# Side-chain substitutions in a minibinder against a HigB family toxin

A lone phenylalanine sits on a strand at this site, with aliphatic side chains nearby and a cluster of arginines and lysine to one side. It belongs to our target, a bacterial HigB family toxin from a type II toxin-antitoxin system.

The target sequence: MRRIITRKRLREYAENHPRAKASLLHWEKTTLAASWRTPADLKQSFNDVDAVEVASGHTIYVFNIERNAHRLIAAIHFNMGMVFVLRILTHREYDQGNWKENL

The starting minibinder, 69 residues long: MNESEVLEFLEEAAEAFKEELKAGYSKEKIRKLFFKIVERIFVPKEFLAKYEEKLFKEFAKFVEKVLKQ

The two are predicted to dock like this:
């Protein structure tokens, strides 16, 4: 992918959650090396990625970080090669469902 | 999501679209790009209704900064 927006969020989350750092670095490296044109390409890079359709009609993508301990929630603009890191949550925060309230 | 977070997304987006912006620059094109980003990062509609012009002015500044690099 051409760019991850924002990589600062990845670094800040890793600083606050040191056990997730290696998994976040792997996610970042894999994403930047990938050329995803469709959701099917996404599954080839991350076979457990979850596609969630939200109230706006957009699809967002949920990645597992450090096995199931964290969730990275992203919007992906396939044509422009842009990945927007919307949220990084603990599994507990994700299961509460509050992250959907504005989507 | 607060104003600071939205501005961080907008700043990095201006850097990401540098080549497209350099290829063709108009106020209308920049405003279209602004709304595309705001939609894709799910800025709440009520927040956008209050702060749209402020956020757009800041985005325009980020774009100008990028174009001078």
């Amino acid at each position: 992918m051409r760019r991850i927006i924002t990589r600062k969020r990845l670094r800040e989350y890793a600083e606050n959650h040191p056990r997730a750092k290696a998994s976040l670095l792997h996610w970042e490296k894999t994403t930047l090396a990938a050329s995803w044109r469709t959701p099917a390409d996404l599954k080839q890079s991350f076979n457990d990625v979850d596609a969630v359709e939200v109230a706006s009609g957009h699809t967002i993508y949920v990645f597992n970080i450090e096995r199931n301990a964290h969730r990275l929630i992203a919007a992906i603009h396939f044509n422009m090669g842009m990945v927007f890191v919307l949220r990084i949550l603990t599994h507990r925060e994700y299961d509460q469902g509050n992250w959907k309230e504005n989507l | 999501m607060n104003e600071s977070e939205v501005l961080e997304f907008l700043e990095e987006a201006a850097e990401a679209f540098k080549e497209e912006l350099k290829a063709g620059y108009s106020k209308e094109k920049i405003r279209k790009l602004f709304f595309k980003i705001v939609e894709r990062i799910f800025v709440p509609k009520e927040f956008l209704a209050k702060y749209e012009e402020k956020l757009f002015k800041e985005f325009a500044k980020f774009v100008e900064k990028v174009l001078k690099q």

The structures here were all modeled, so every effect on binding is a prediction and none is a measurement. Each round changed the binder and compared it with the working design, the best one so far.

## Round 1: glutamate 20 to lysine, proline 44 to valine

After glutamate 20 went to lysine and proline 44 to valine, predicted affinity was far lower. Glu20, on the binder's first helix, had formed a salt bridge with target Arg2, and Pro44, in a loop, had rested on target Asn102. The variant could not be placed reliably. Lysine facing arginine may have been repulsive, but either substitution could have contributed.

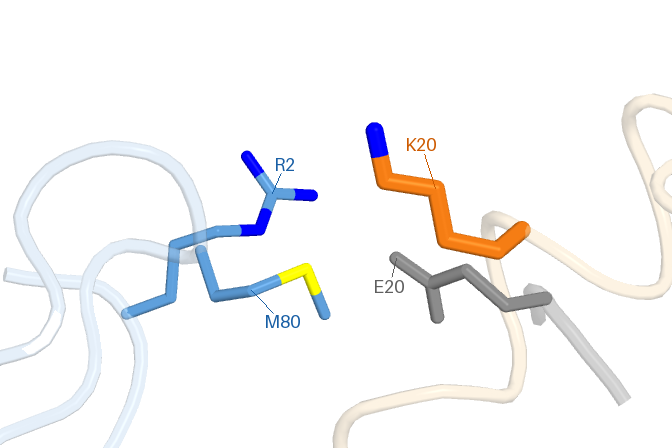
Glutamate 20 to lysine near target Arg2 and Met80, with the old side chain gray, the new one orange and target residues blue. Throughout, dashed lines are the polar contacts of just the one model drawn; some don't hold up in repeat predictions, and the text doesn't count them.

## Round 2: glutamate 12 to phenylalanine, proline 44 to histidine

When glutamate 12 to phenylalanine and proline 44 to histidine were modeled together, the complex was destabilized. Binder Glu12, also on the first helix, had lain against target Thr6. With both new rings present, no dependable pose emerged, and their effects could not be separated.

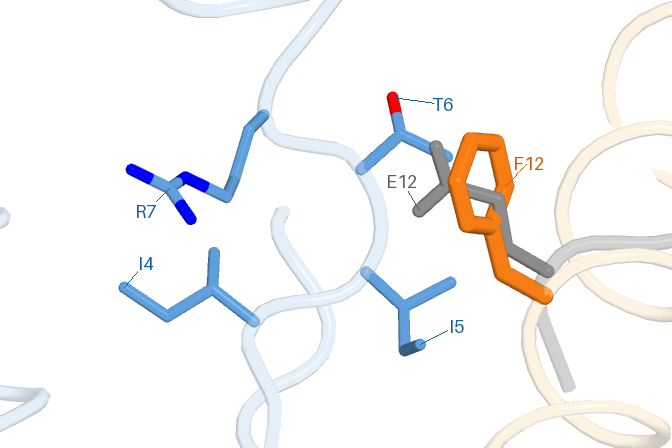
Glutamate 12 to phenylalanine, with target Ile4, Ile5, Thr6 and Arg7.

## Round 3: glutamate 8 to methionine

Glutamate 8 to methionine was likely neutral for binding, and was not kept. The binder gave up a salt bridge to target Lys8, and the methionine only grazed target Thr6 and Arg9. Meanwhile, binder Lys36 met target Met80 and binder Ile37 met target Phe84, perhaps offsetting the loss.

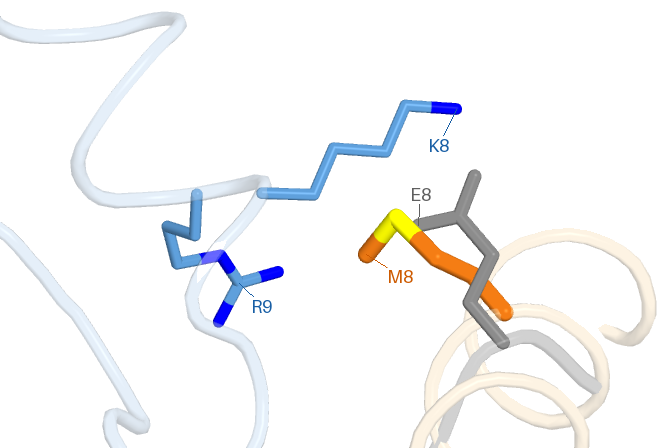
Glutamate 8 to methionine beside target Lys8 and Arg9.

## Round 4: glutamate 12 to histidine, glutamate 20 to methionine

With glutamate 12 to histidine and glutamate 20 to methionine, the binder was predicted to bind far more weakly than the working design. Its position on the target became uncertain. Two acids had left the helix facing the target's basic stretch, a plausible electrostatic cost.

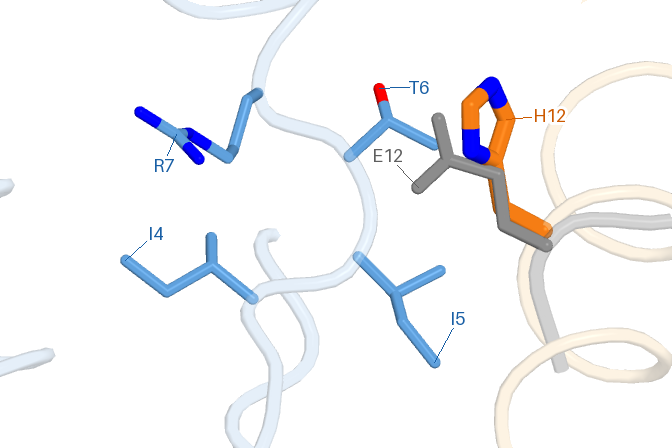
Glutamate 12 to histidine near target Ile4, Ile5, Thr6 and Arg7.

## Round 5: glutamate 12 to histidine, arginine 40 to leucine

For glutamate 12 to histidine with arginine 40 to leucine, the computed verdict was a loss. Binder His12 still touched target Thr6. Arg40, on the binder's second helix, had packed against target His58, Ala75 and Phe84 and hydrogen-bonded to the backbone of target Ile76. Leucine, unable to form that side-chain bond, reached only target His77 and Phe84. Binder Glu8 also lost its salt bridge, leaving several possible causes.

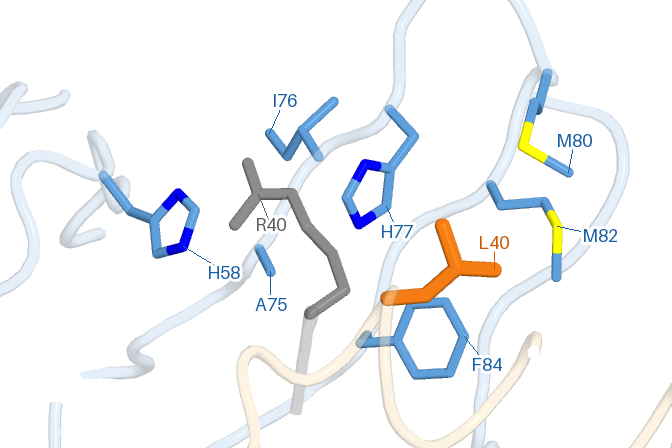
Arginine 40 to leucine among target His58, Ala75, Ile76, His77, Met80, Met82 and Phe84.

## Round 6: isoleucine 41 to tryptophan

The bottom line on isoleucine 41 to tryptophan was poorer predicted binding. Ile41, on the binder's second helix, had sat against target Phe84 and Leu86. Tryptophan is also hydrophobic but much bulkier, and may not have fitted, though the pose was too uncertain to confirm that.

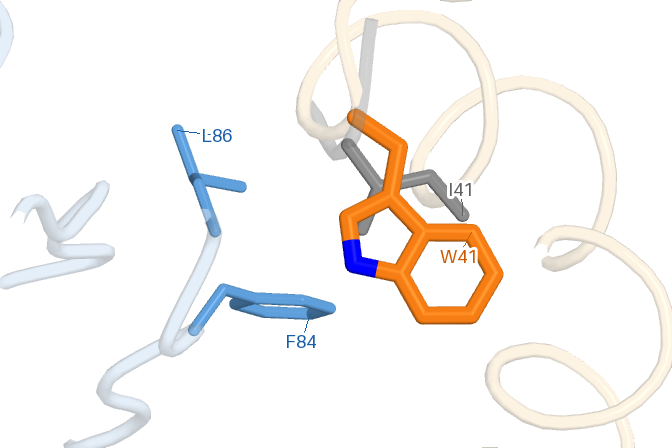
Isoleucine 41 to tryptophan beside target Phe84 and Leu86.

## Round 7: glutamate 5 to lysine, glutamate 8 to alanine

After glutamate 5 went to lysine and glutamate 8 to alanine, computed affinity was lower, with no trustworthy placement. These first-helix acids had paired with target Arg9 and Lys8, respectively. Since methionine had been tolerated at binder position 8, the charge reversal was the likelier culprit, although it was not tested alone.

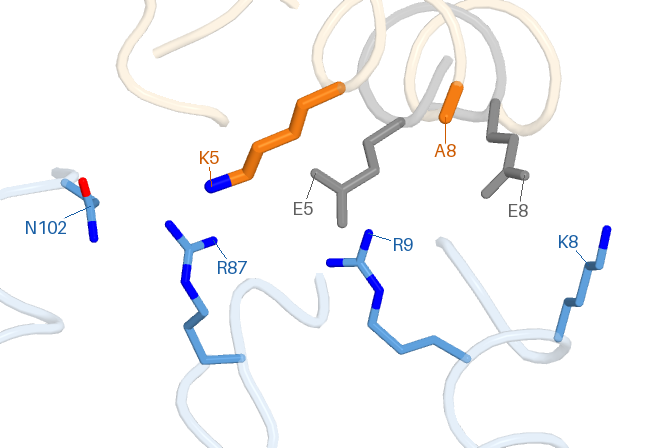
Glutamate 5 to lysine and glutamate 8 to alanine, with target Lys8, Arg9, Arg87 and Asn102.

## Round 8: glutamate 12 to tyrosine

Modeling glutamate 12 to tyrosine gave a less stable complex, with no settled pose. Here position 12 changed alone, so its modest contact with target Thr6 had evidently understated its role. Lost charge or added bulk could explain the result.

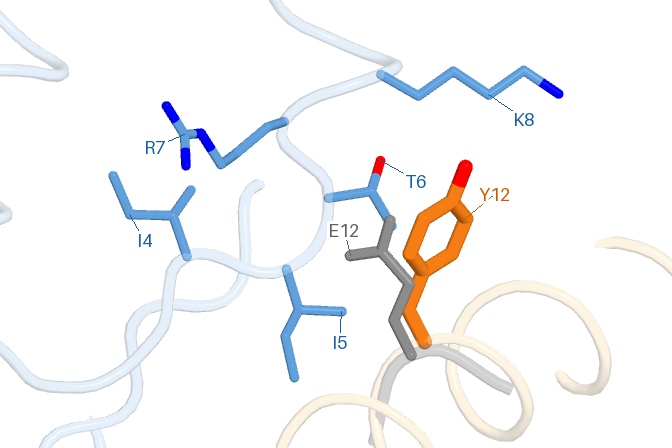
Glutamate 12 to tyrosine along target Ile4, Ile5, Thr6, Arg7 and Lys8.

## Round 9: phenylalanine 9 to histidine, glutamate 20 to leucine

Phenylalanine 9 to histidine with glutamate 20 to leucine was likely highly detrimental to binding. Phe9, on the binder's first helix, had nestled among target Ile5, Thr6, Arg9 and Phe84. The variant put a smaller, polar ring there and removed the acid paired with target Arg2. It found no convincing pose, and either change may have mattered.

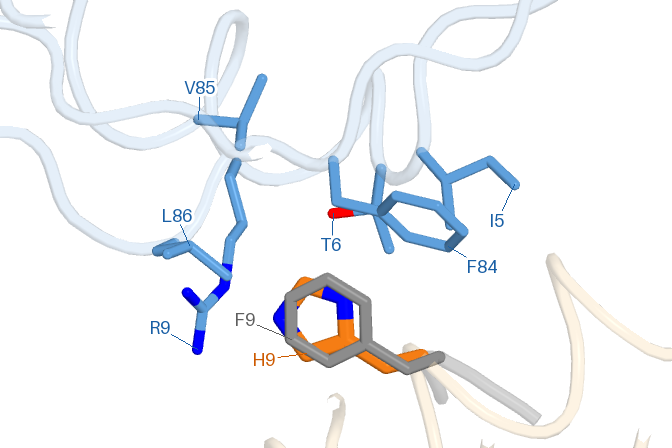
Phenylalanine 9 to histidine, laid onto the earlier design's pose, with target Ile5, Thr6, Arg9, Phe84, Val85 and Leu86.

## Round 10: alanine 16 to glycine, phenylalanine 42 to tyrosine

The variant with alanine 16 to glycine and phenylalanine 42 to tyrosine was expected to bind more weakly than the working design. Ala16, on the binder's first helix, had packed against target Arg3 and Met82 and made a backbone hydrogen bond to target Arg2. Glycine had only a backbone bond, now to Arg3.

In the binder's loop, Tyr42 kept the phenylalanine's contacts with target His58, Ile60, Leu86 and Leu103 but lost Val54. Binder Glu39 also stopped packing on target His58. Thinner packing at either site, or glycine's tendency to loosen helices, might have been responsible.

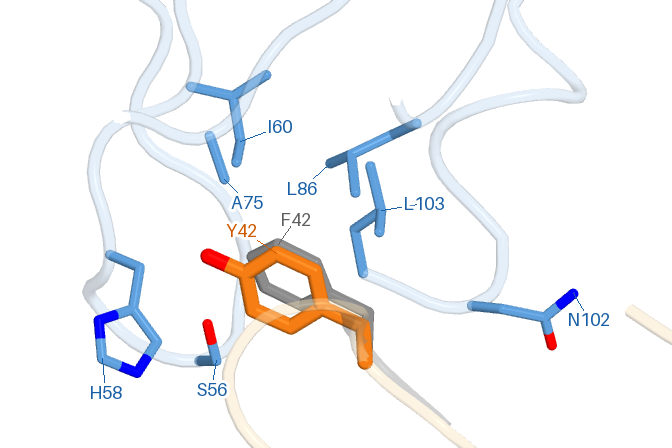
Phenylalanine 42 to tyrosine among target Ser56, His58, Ile60, Ala75, Leu86, Asn102 and Leu103.

## Round 11: phenylalanine 9 to leucine

On phenylalanine 9 to leucine, the predicted verdict was a loss, and the binding mode was left in doubt. Leucine preserved the hydrophobic character, so the recess beside target Phe84 seemed to need the size and flat face of the binder's phenyl ring too.

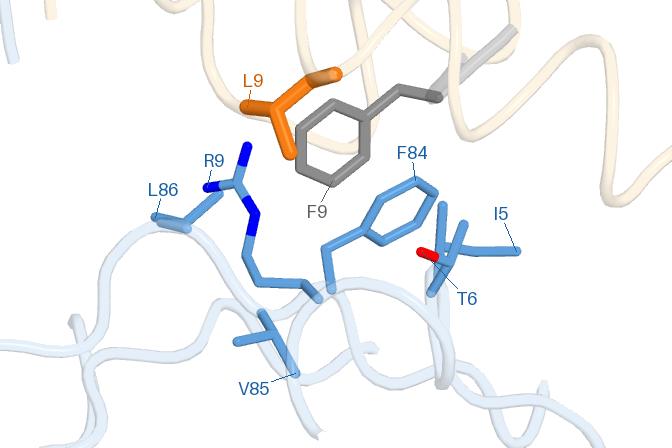
Phenylalanine 9 to leucine, with target Ile5, Thr6, Arg9, Phe84, Val85 and Leu86.

## Round 12: glutamate 12 to leucine

Glutamate 12 to leucine came down to much poorer predicted binding, without a reliable pose. Leucine is no bulky aromatic, so size alone was an unlikely explanation at this position. A polar, acidic tip probably suited the surroundings of target Thr6 better.

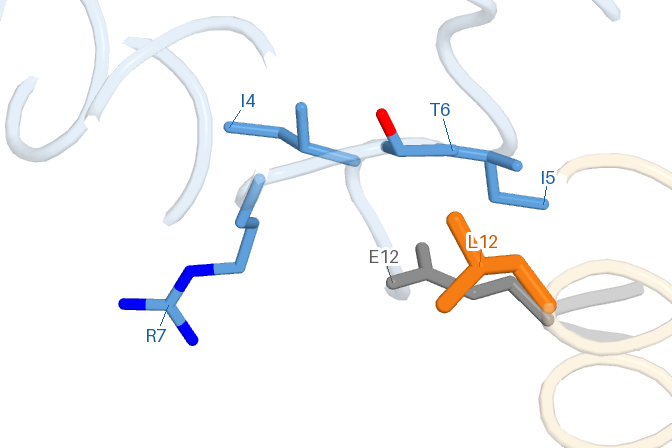
Glutamate 12 to leucine, laid onto the earlier design's pose, near target Ile4, Ile5, Thr6 and Arg7.

## Round 13: alanine 16 to serine

After alanine 16 went to serine, predicted affinity was higher, and this became the working design. Binder Ser16 packed against target Arg3 and made a backbone hydrogen bond to it, giving up target Arg2 and Met82. Binder Glu12 gained packing and a backbone hydrogen bond with target Arg7, although binder Glu8 came near the like charge of the target's own Glu12.

Glycine had also bonded to target Arg3, but without packing. A small polar side chain may have seated the helix better along this edge of the target.

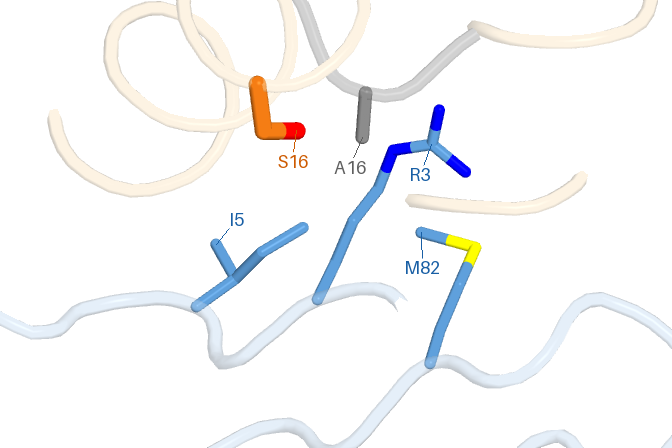
Alanine 16 to serine beside target Arg3, Ile5 and Met82.

## Round 14: isoleucine 41 to tryptophan

When isoleucine 41 to tryptophan was modeled on the Ser16 background, the complex was greatly destabilized. The indole touched target Phe84 but lost Leu86. Binder Arg40 and Phe42 picked up target His77 and Ala75, respectively, while binder Phe9 lost target Val85 and binder Glu12 lost its packing on target Arg7. The larger ring apparently disturbed how both helices sat.

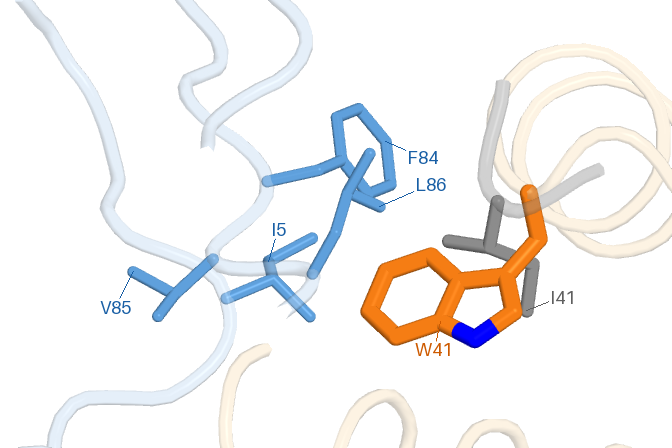
Isoleucine 41 to tryptophan near target Ile5, Phe84, Val85 and Leu86.

## Round 15: glutamate 12 to aspartate, valine 66 to alanine

Glutamate 12 to aspartate with valine 66 to alanine was likely detrimental to binding. Aspartate kept the charge and the contact with target Thr6, but lost both interactions with target Arg7, suggesting that length mattered too. Position 66, on the binder's third helix, had no lasting target contact before or after, though an indirect effect remained possible.

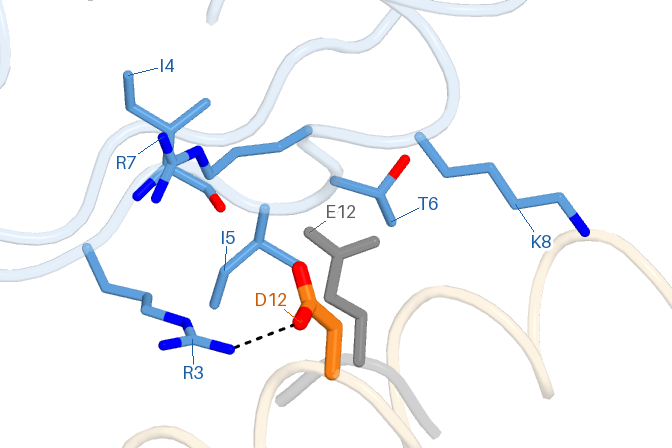
Glutamate 12 to aspartate along the target stretch from Arg3 to Lys8.

## Round 16: arginine 40 to threonine, phenylalanine 42 to glycine

With arginine 40 to threonine and phenylalanine 42 to glycine, the binder was predicted to bind far more strongly, and both substitutions joined the working design. Threonine gave up the arginine's hydrogen bonds to target His58 and Ile76 but packed against target Ala75, Ile76, His77 and Phe84. Glycine shed the ring's broad hydrophobic contacts and only brushed target Ser56 and His58.

Elsewhere, binder Met1 formed a backbone-to-backbone hydrogen bond with target Asn102, binder Glu12 paired with target Arg9, and binder Ser16 met target Ile5. Binder Glu5 and Glu8 lost their earlier salt bridges, and Glu8 escaped its like-charge neighbor. Removing two large side chains may have let the binder settle more snugly, but neither substitution could be credited alone.

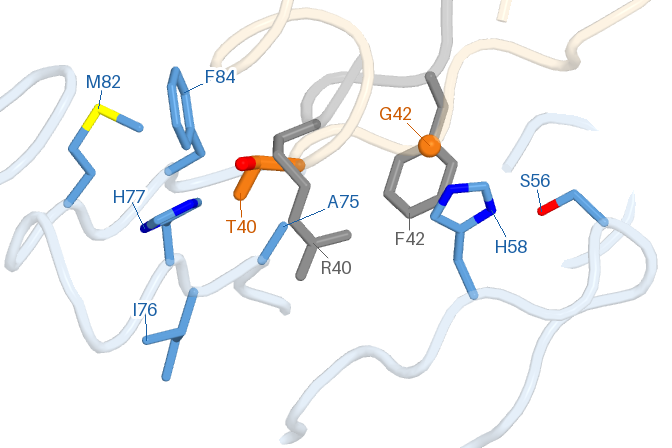
Arginine 40 to threonine and phenylalanine 42 to glycine, with target Ser56, His58, Ala75, Ile76, His77, Met82 and Phe84.

## Round 17: phenylalanine 17 to tyrosine

For phenylalanine 17 to tyrosine, the computed verdict was neutral, so phenylalanine stayed. On the binder's first helix, the new ring kept target Arg3 and Met82 but lost Met80, and binder Ser16 slipped off target Ile5. The position seemed to tolerate a hydroxyl without profiting from it.

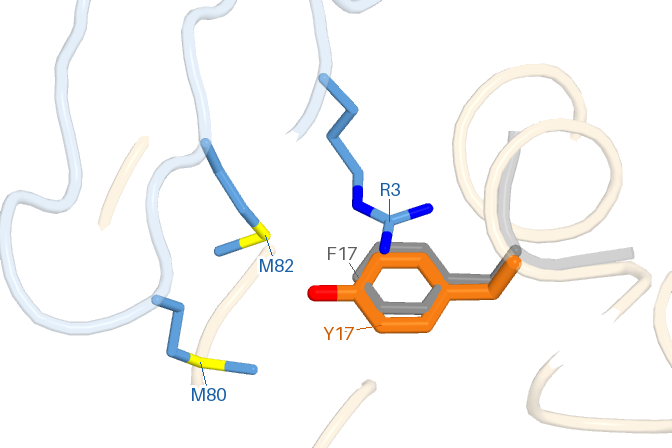
Phenylalanine 17 to tyrosine beside target Arg3, Met80 and Met82.

## Round 18: alanine 13 to valine, alanine 60 to valine

Alanine 13 to valine with alanine 60 to valine left predicted binding about the same, and neither was kept. Val13, on the binder's first helix, retained target Ile5 and added Phe84, while binder position 60, on the third helix, made no consistent target contact. The salt bridge to target Arg9 passed from binder Glu12 to Glu5. Binder Phe9 gained target Ile5, and binder Ser16 traded that residue for target Arg3. These exchanges may simply have balanced out.

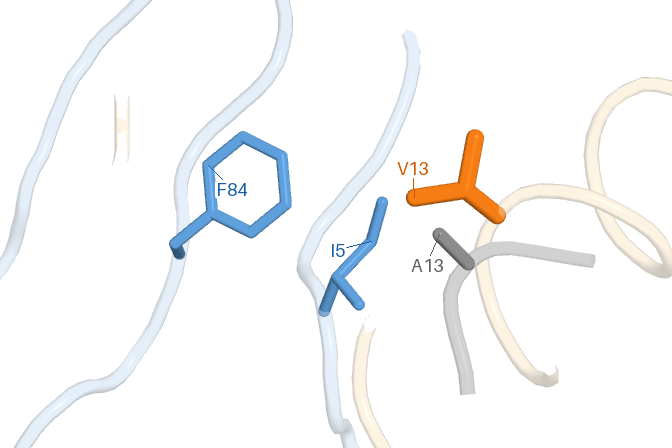
Alanine 13 to valine beside target Ile5 and Phe84.

## The resulting design and what the target wants

The best design came from round 16, carrying alanine 16 to serine, arginine 40 to threonine and phenylalanine 42 to glycine. Its predicted binding was far better than the start's, and its interface was modeled with confidence.

Its sequence: MNESEVLEFLEEAAESFKEELKAGYSKEKIRKLFFKIVETIGVPKEFLAKYEEKLFKEFAKFVEKVLKQ

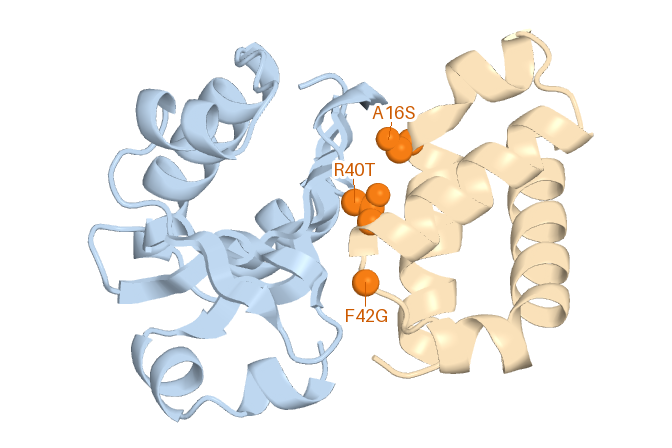
The whole final complex, with the target pale blue, the binder pale orange and the side chains that differ from the start as orange spheres.

The predictions favored a well-fitted cover over target Phe84, supplied by binder Phe9, Ile37, Thr40 and Ile41. Position 9 did best with phenylalanine and position 41 with compact isoleucine. Either phenylalanine or tyrosine served at binder position 17, against target Met82.

They also favored acids on the binder's first helix. In the final model, Glu5 paired with target Arg87, Glu8 and Glu12 with target Arg9, and Glu20 with target Arg2 and Arg3. Glu8 was replaceable in the starting design, whereas every variant that altered Glu12 or Glu20 fared worse, though Glu20 was never changed alone.

Small side chains were preferred in the form of serine at binder position 16 and threonine at 40 together with glycine at 42. The choices to avoid, by these predictions, were tryptophan at 41, leucine at 9, hydrophobic or aromatic replacements at 12, and probably positive charge facing the target's arginines.